Student: One glutamate stands out on this target, set in a run of acidic residues and surrounded by antibody loops. The target is a DUF1292 domain-containing protein from Oceanirhabdus: MSTELIIKVTTEEGEKIDLQLIESFVIEGQKYSLLSPVDDDENAYVYKAIDLGENKTEYEVVEDDHIFNMVLDEYEKMFN
The starting antibody Fv is: VH: EVKLLESGPGLVAPSESLSITCTISGFPLKSYSISWIRQPPGKGLEWLGVITKLGITHFNSLFKSRLSITRDNSKSQVFLEMDSLQTDDTAMYYCAKFAKLKERGYWGQGTSVTVSS VL: EIVMTQSPKFMSTSIGDRVNITCKATQNVNKFLTWYQQKPGQSPQALIFLASTRNTGVPARFTGSGSGTDFTLTINNVKSEDLADYFCLQSSSYPYTFGSGTKLEIK

Backbone model:
Amino acid sequence: MSTELIIKVTTEEGEKIDLQLIESFVIEGQKYSLLSPVDDDENAYVYKAIDLGENKTEYEVVEDDHIFNMVLDEYEKMFN
Amino acid sequence: EVKLLESGPGLVAPSESLSITCTISGFPLKSYSISWIRQPPGKGLEWLGVITKLGITHFNSLFKSRLSITRDNSKSQVFLEMDSLQTDDTAMYYCAKFAKLKERGYWGQGTSVTVSS
Amino acid sequence: EIVMTQSPKFMSTSIGDRVNITCKATQNVNKFLTWYQQKPGQSPQALIFLASTRNTGVPARFTGSGSGTDFTLTINNVKSEDLADYFCLQSSSYPYTFGSGTKLEIK
Repeated sequence: MSTELIIKVTTEEGEKIDLQLIESFVIEGQKYSLLSPVDDDENAYVYKAIDLGENKTEYEVVEDDHIFNMVLDEYEKMFN
Repeated sequence: EVKLLESGPGLVAPSESLSITCTISGFPLKSYSISWIRQPPGKGLEWLGVITKLGITHFNSLFKSRLSITRDNSKSQVFLEMDSLQTDDTAMYYCAKFAKLKERGYWGQGTSVTVSS
Repeated sequence: EIVMTQSPKFMSTSIGDRVNITCKATQNVNKFLTWYQQKPGQSPQALIFLASTRNTGVPARFTGSGSGTDFTLTINNVKSEDLADYFCLQSSSYPYTFGSGTKLEIK
């Protein structure tokens, strides 16, 4: 696999964070991305990928713990 | 083979400083965070702090005023320094790379530190 | 700071039994919970990470379950080599915190 994908996001407080893509999943038709801060390999975030059409995608942070854990469950399957 | 190896002074006098070196092999240190943990004799584990791959540190609040963690990626080494040791700082001290999303956790064998006159 | 409450503190069991060890977090840690085994005179070894994923080489009789705040390590068909202390660790947020430990004794 080639170059690592880095996603830049801005928090509600205006802080810019660089996130490294770990893995993406489609769960019940919705795409989610599991991400880790570039500067801290011991944290993780999940973003929902929203297809806006016309080659545009918007990323929305997943704050719902149920959805977050659902994505982690899918990630864990990769170790079986 | 992934290995972490702690090297420390063994014996420290009260009020003196502790320095421990964690030497790492089997993975590129520059890409990973390293945590420090201690275990007093017959007691549980205490997380002391971490240094991230970019050199950012986070400390357990109980120890933060006395701790310093640094890294030298070119030597594959991470350093723990603790000031003002007292007898209750007697413990086994470990460096570790914890299990996380992309990799397994690994611990060093530990180094024993005794604080005594 | 997230407090990890681990129980039981001590457990004495027989070979072949089933053992449950629990950890409860004061705040949500999602699945960022690791179970460690520490045999006498050894450093801790990771058994299970991400609450339920076994580390390589860990026997299938060790299983982990839970997410959020309530977690269980289950040891099925206990063997003599399972004599150890067991600890949970949350790595959801700094500072990372350990459970107080469970000493497992074999009759």

Tutor: That is E42, in target loop V38–A44. The site also includes a helical face from D65 to F79, plus I22 and L34 on strands. Binder residues are labelled heavy or light, numbered sequentially along each chain. All structures and outcomes here are computed predictions, not measurements.

Student: Take light K31R and Y94R. K31, in CDR-L1, touches L72 and salt-bridges D73 and E76; Y94, in CDR-L3, hydrogen-bonds D40.

Tutor: By the model, binding is about as likely as before, so the start remains the working design. R31 keeps both bridges and R94 bridges D40 and E42, but hydrogen bonds lost elsewhere may offset that.

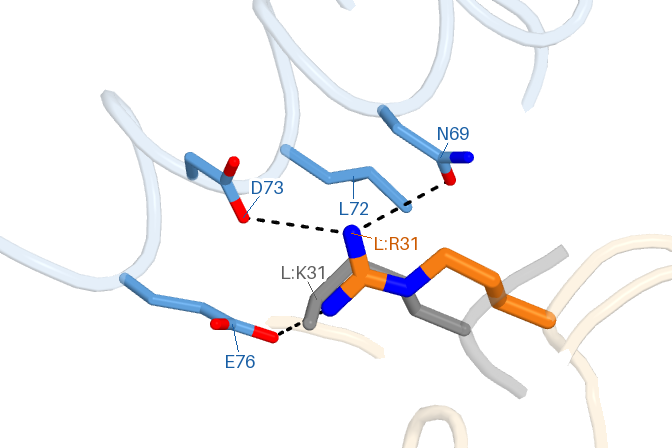
Light K31R near L72, D73 and E76, with the old side chain gray, the new orange and target residues blue. Throughout, dashed lines are the polar contacts of just the one model drawn; only those that persist from model to model count as bonds in the text.

Student: What about heavy S35Y with light K31L? S35, in CDR-H1, grazes E42, and K31 has those bridges.

Tutor: This mutant is less likely to bind, by the model, and has no reliable pose. Tyrosine may crowd E42, and leucine offers the acids no polar partner.

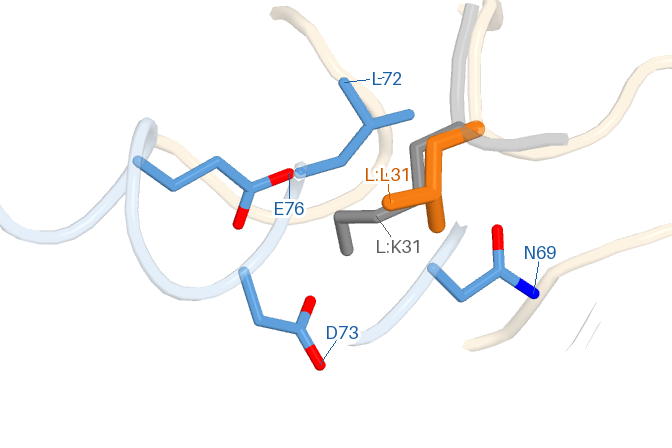
Light K31L near L72, D73 and E76.

Student: And light F32I with S91K? F32 rests on A44, F68 and L72; S91 just brushes E42.

Tutor: The model makes binding less likely, and the placement is uncertain. Isoleucine may cover that hydrophobic patch poorly, or lysine may not fit.

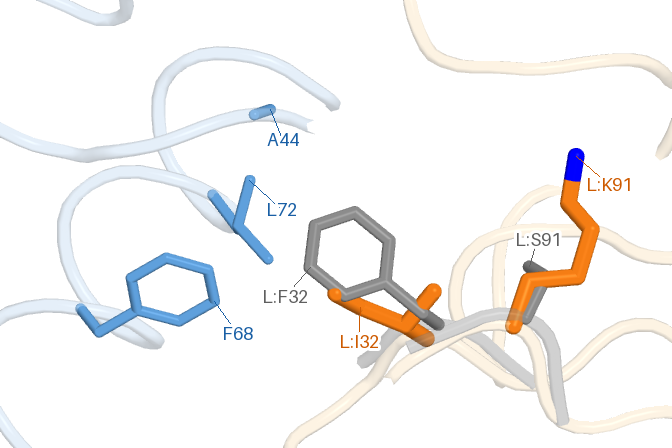
Light F32I and S91K with A44, F68 and L72.

Student: Try heavy K102Y and light Y96H. K102, in CDR-H3, touches I22 and bonds to Y75 through its backbone; Y96 hydrogen-bonds E42.

Tutor: Again the model finds it less likely to bind, with no dependable pose. A positive charge goes, and histidine may fall short of E42.

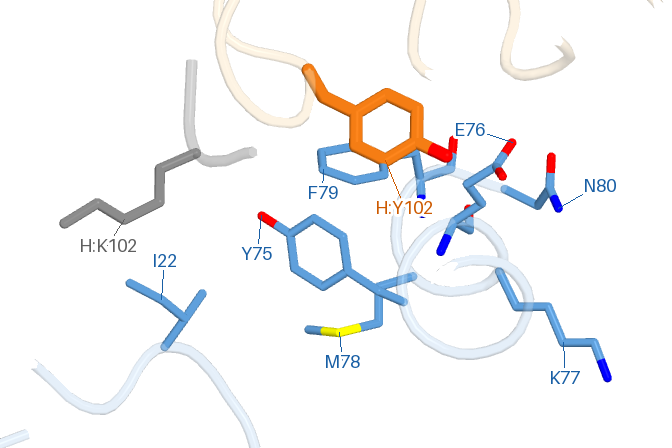
Heavy K102Y overlaid on the working design's pose, near I22, Y75 and F79.

Student: Now light N30F, K31R and T53V. N30 hydrogen-bonds D65 and touches F68, K31 bridges D73 and E76, and T53, in CDR-L2, hydrogen-bonds E76 beside F79.

Tutor: It is more likely to bind, by the model, and becomes the working design. F30 lies across D65, F68 and L72, R31 keeps the bridges, and V53 meets E76 and F79. Covering the helix's hydrophobic residues probably outweighs the lost hydrogen bonds, though no swap is isolated.

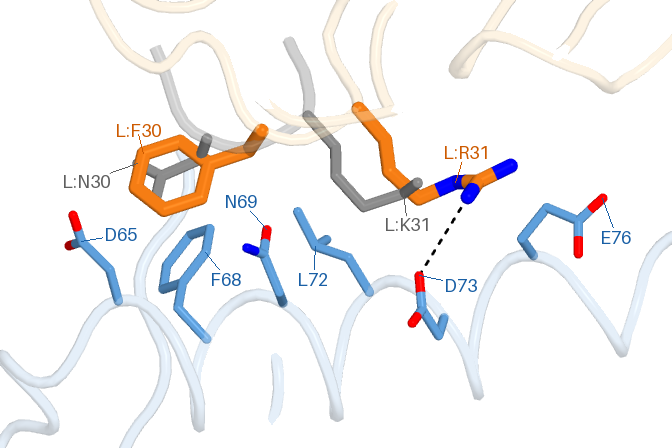
Light K31R and N30F along D65, F68, L72, D73 and E76.

Student: How about heavy K100R with light Y96L? Both old residues touch E42 and hydrogen-bond its backbone; Y96 also bonds its side chain.

Tutor: Binding becomes far less likely in the model, with no trustworthy pose. Leucine lacks tyrosine's hydroxyl, and arginine may be too bulky.

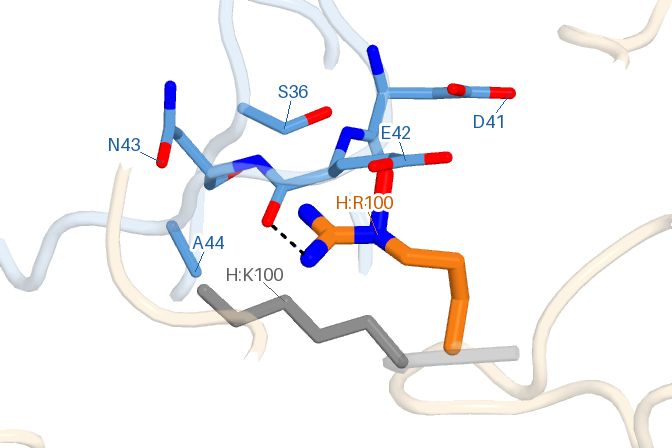
Heavy K100R beside D41, E42 and N43.

Student: Light N28T with F30G? N28 hydrogen-bonds D65, and F30 covers D65, F68 and L72.

Tutor: The model rates this far less likely to bind and cannot place it firmly. Glycine presumably leaves the helix patch bare, while threonine may miss D65.

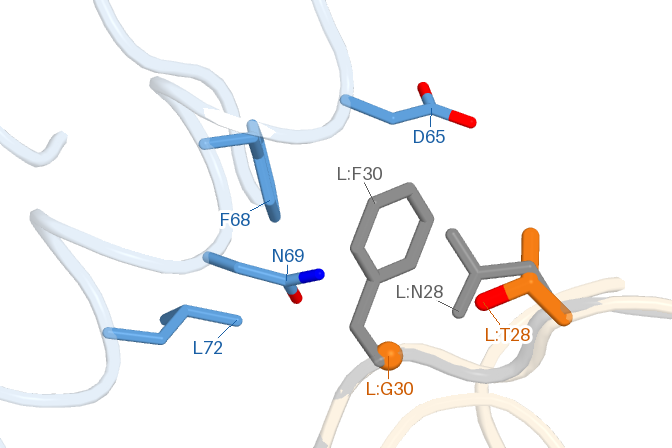
Light F30G and N28T overlaid on the working design's pose, near D65, F68 and L72.

Student: Consider heavy S33A and L54Y. S33 hydrogen-bonds D41 and touches E42; L54, in CDR-H2, leans on D39.

Tutor: Here binding is much less likely, by the model, and the pose is unresolved. Alanine removes a hydroxyl, and tyrosine may crowd the acidic loop.

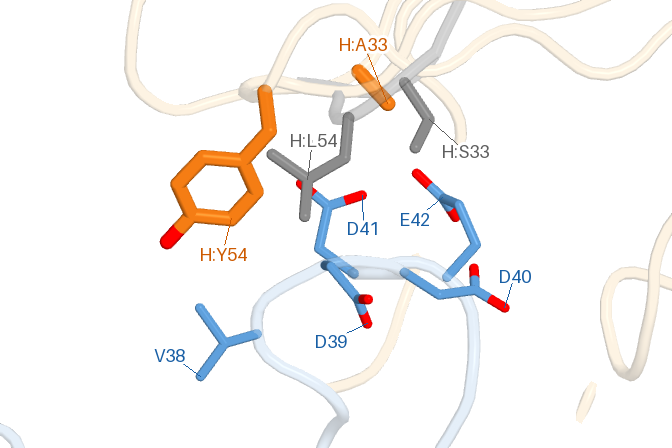
Heavy S33A and L54Y along V38 through E42.

Student: What of light F32Y and Y96I? F32 contacts F68 and L72, while Y96 bonds E42.

Tutor: Far less likely to bind, says the model, with no settled pose. The pair may add a hydroxyl to a greasy patch while removing a useful one at E42.

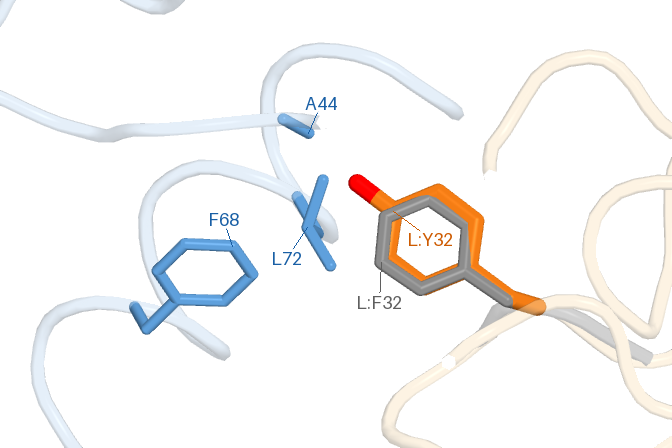
Light F32Y overlaid on the working design's pose, near A44, F68 and L72.

Student: Then heavy T52A and L101D with light Y94F. T52 touches D40, L101 nestles against L34 and Y75, and Y94 hydrogen-bonds D40.

Tutor: The modelled chance of binding falls steeply, and no clear pose emerges. Aspartate on a hydrophobic patch of an acidic target looks costly, though the other swaps also remove hydroxyls near D40.

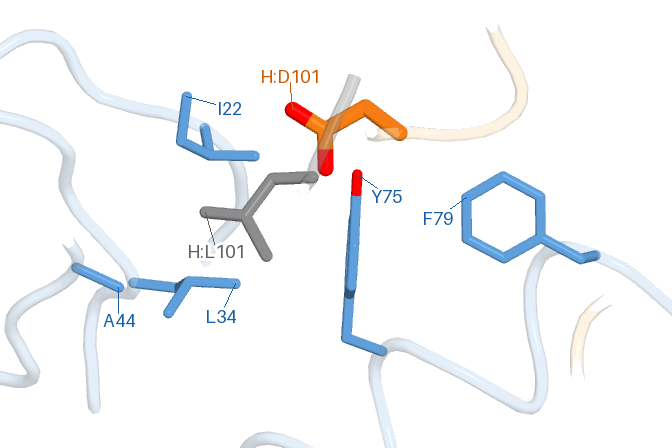
Heavy L101D overlaid on the working design's pose, near L34, Y75 and F79.

Student: Suppose we pair heavy L54S with light Y94R. L54 leans on D39, and Y94 bonds D40.

Tutor: By the model, this mutant is more likely to bind, so both swaps join the working design. S54 hydrogen-bonds D39, R94 bridges D40 and E42, and heavy S35 and T52 gain bonds to E42 and D39. Polar partners seem to suit this loop, but Y94R brought no net gain in its earlier pairing, so credit stays open.

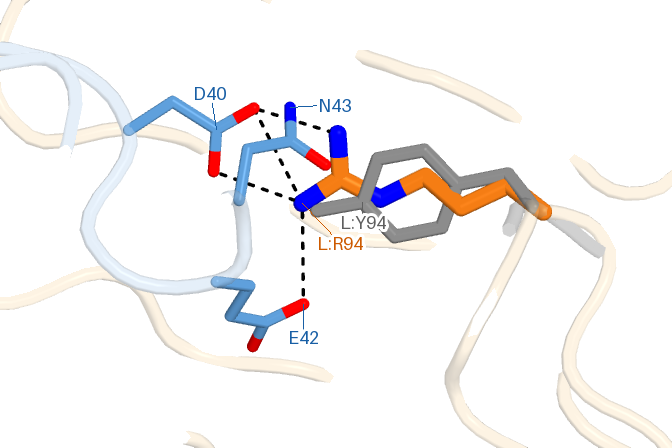
Light Y94R beside D40, E42 and N43.

Student: Heavy S33P and K53Y with light R94S? S33 now skims D39 through E42, K53 touches and hydrogen-bonds V38 and D39, and R94 bridges D40 and E42.

Tutor: The model makes it much less likely to bind and offers no firm pose. Two positive charges leave the acidic loop, and proline may distort CDR-H1.

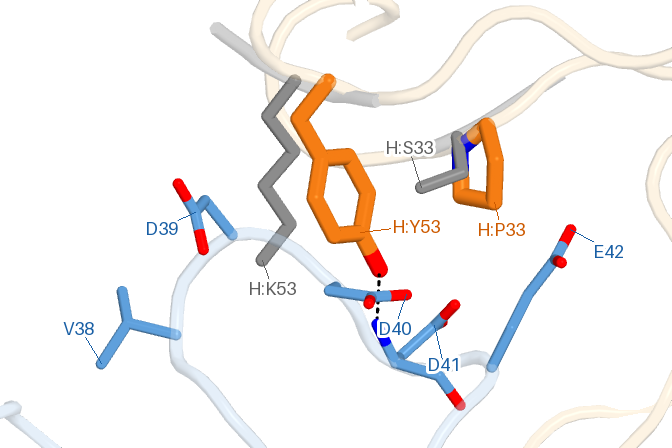
Heavy K53Y and S33P along V38 through E42.

Student: And heavy S33G, S54T and F98L? S33 skims the loop, S54 bonds D39, and F98 lies against E42.

Tutor: That is less likely to bind, by the model. G33 bonds D41 through its backbone and T54 bonds D39's backbone, but L98 hardly reaches E42 and heavy S35 loses its bond there. A looser hold on E42 may explain it.

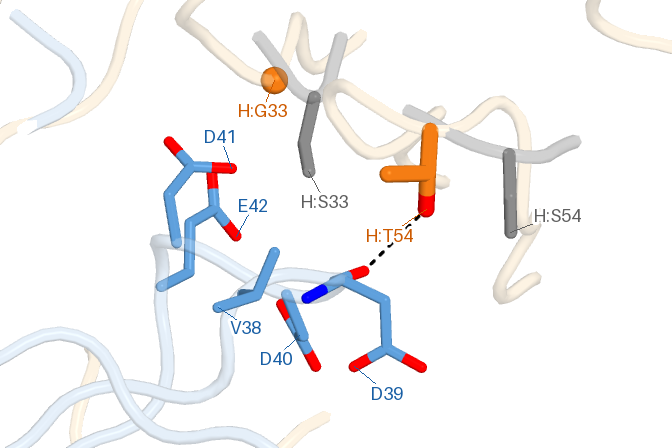
Heavy S33G and S54T along V38 through E42.

Student: Take heavy K100H with light R31N. K100 touches E42 and N43; R31 touches L72 and bridges D73 and E76.

Tutor: The modelled likelihood of binding hardly moves, and the working design stays. H100 bonds the backbone of D41 and E42, while N31 touches L72 and bonds D73. Those hydrogen bonds may compensate for the lost salt bridges.

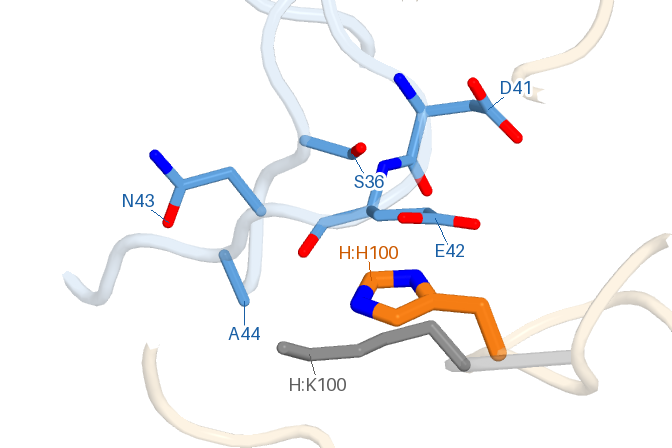
Heavy K100H beside D41, E42 and N43.

Student: What about heavy K53Y and H58Y with light Y96L? K53 holds V38 and D39, H58 has no lasting contact, and Y96 bonds E42.

Tutor: Binding is far less likely, by the model. Y53 only touches D39, and neither Y58 nor L96 engages the target consistently. Losing hydrogen bonds along the loop is the probable cause.

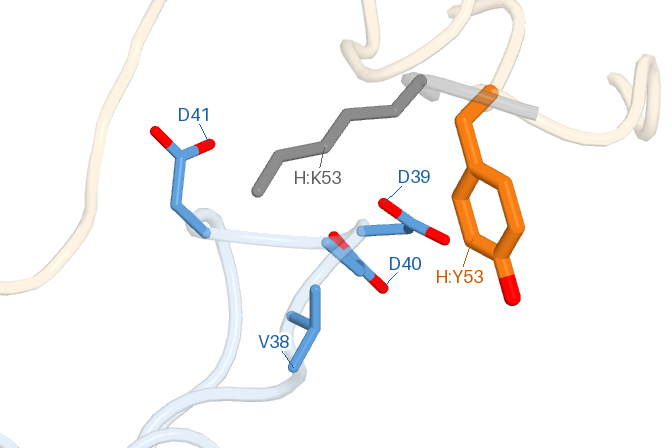
Heavy K53Y near V38, D39 and D40.

Student: Heavy S35N with light S91M? S35 hydrogen-bonds E42, and S91 makes no regular contact.

Tutor: The model finds this more likely to bind, and it becomes the working design. N35 keeps the bond, and M91 now lies against E42. Together they may enclose the glutamate more snugly.

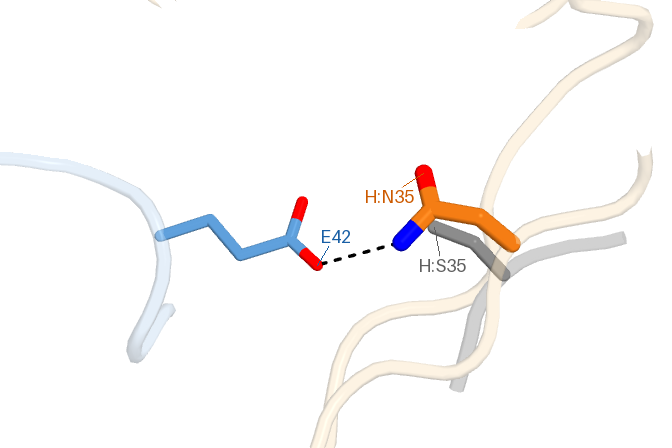
Heavy S35N beside E42.

Student: And heavy I56V with K102E? I56 grazes D39, and K102 touches I22.

Tutor: It is much less likely to bind, by the model. Neither new residue keeps a stable contact. The acidic target may repel glutamate; the modest contacts lost explain little by themselves.

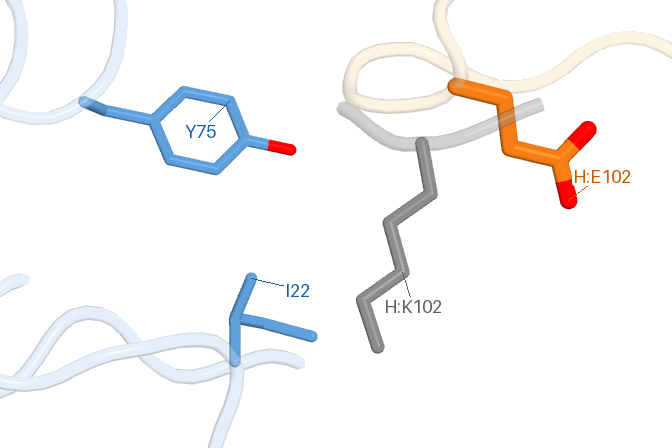
Heavy K102E near I22 and Y75.

Student: Which design comes out best?

Tutor: The working design, carrying heavy S35N and L54S with light N30F, K31R, T53V, S91M and Y94R. By the model it is far more likely to bind than the start, with moderate confidence in the interface. Its sequence is: VH: EVKLLESGPGLVAPSESLSITCTISGFPLKSYSINWIRQPPGKGLEWLGVITKSGITHFNSLFKSRLSITRDNSKSQVFLEMDSLQTDDTAMYYCAKFAKLKERGYWGQGTSVTVSS VL: EIVMTQSPKFMSTSIGDRVNITCKATQNVFRFLTWYQQKPGQSPQALIFLASVRNTGVPARFTGSGSGTDFTLTINNVKSEDLADYFCLQMSSRPYTFGSGTKLEIK

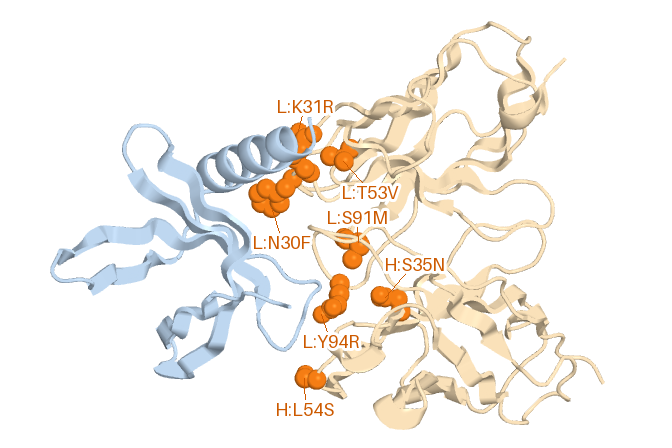
The final complex, with the target pale blue, the binder pale orange and side chains that differ from the start as orange spheres.

Student: So what does this target want?

Tutor: At the acidic loop, the predictions favor hydrogen-bond donors and positive charge: heavy S33 at D41, heavy K53 and S54 at V38 and D39, and light R94 at D40 and E42. Around E42 they favor heavy N35 and light Y96 as donors, with light M91 and heavy K100 alongside.

On the helix they favor hydrophobic cover: light F30 and F32 over F68 and L72, light V53 at F79, and heavy L101 between Y75 and L34. Light 31 suits a polar partner for D73, with arginine also reaching E76.

Since swaps always come in groups, the warnings are tentative. The predictions disfavor acids at heavy 101 and 102, tyrosine at heavy 35, 53 or 54, stripping the rings from light 30 or 32, and replacing light Y96.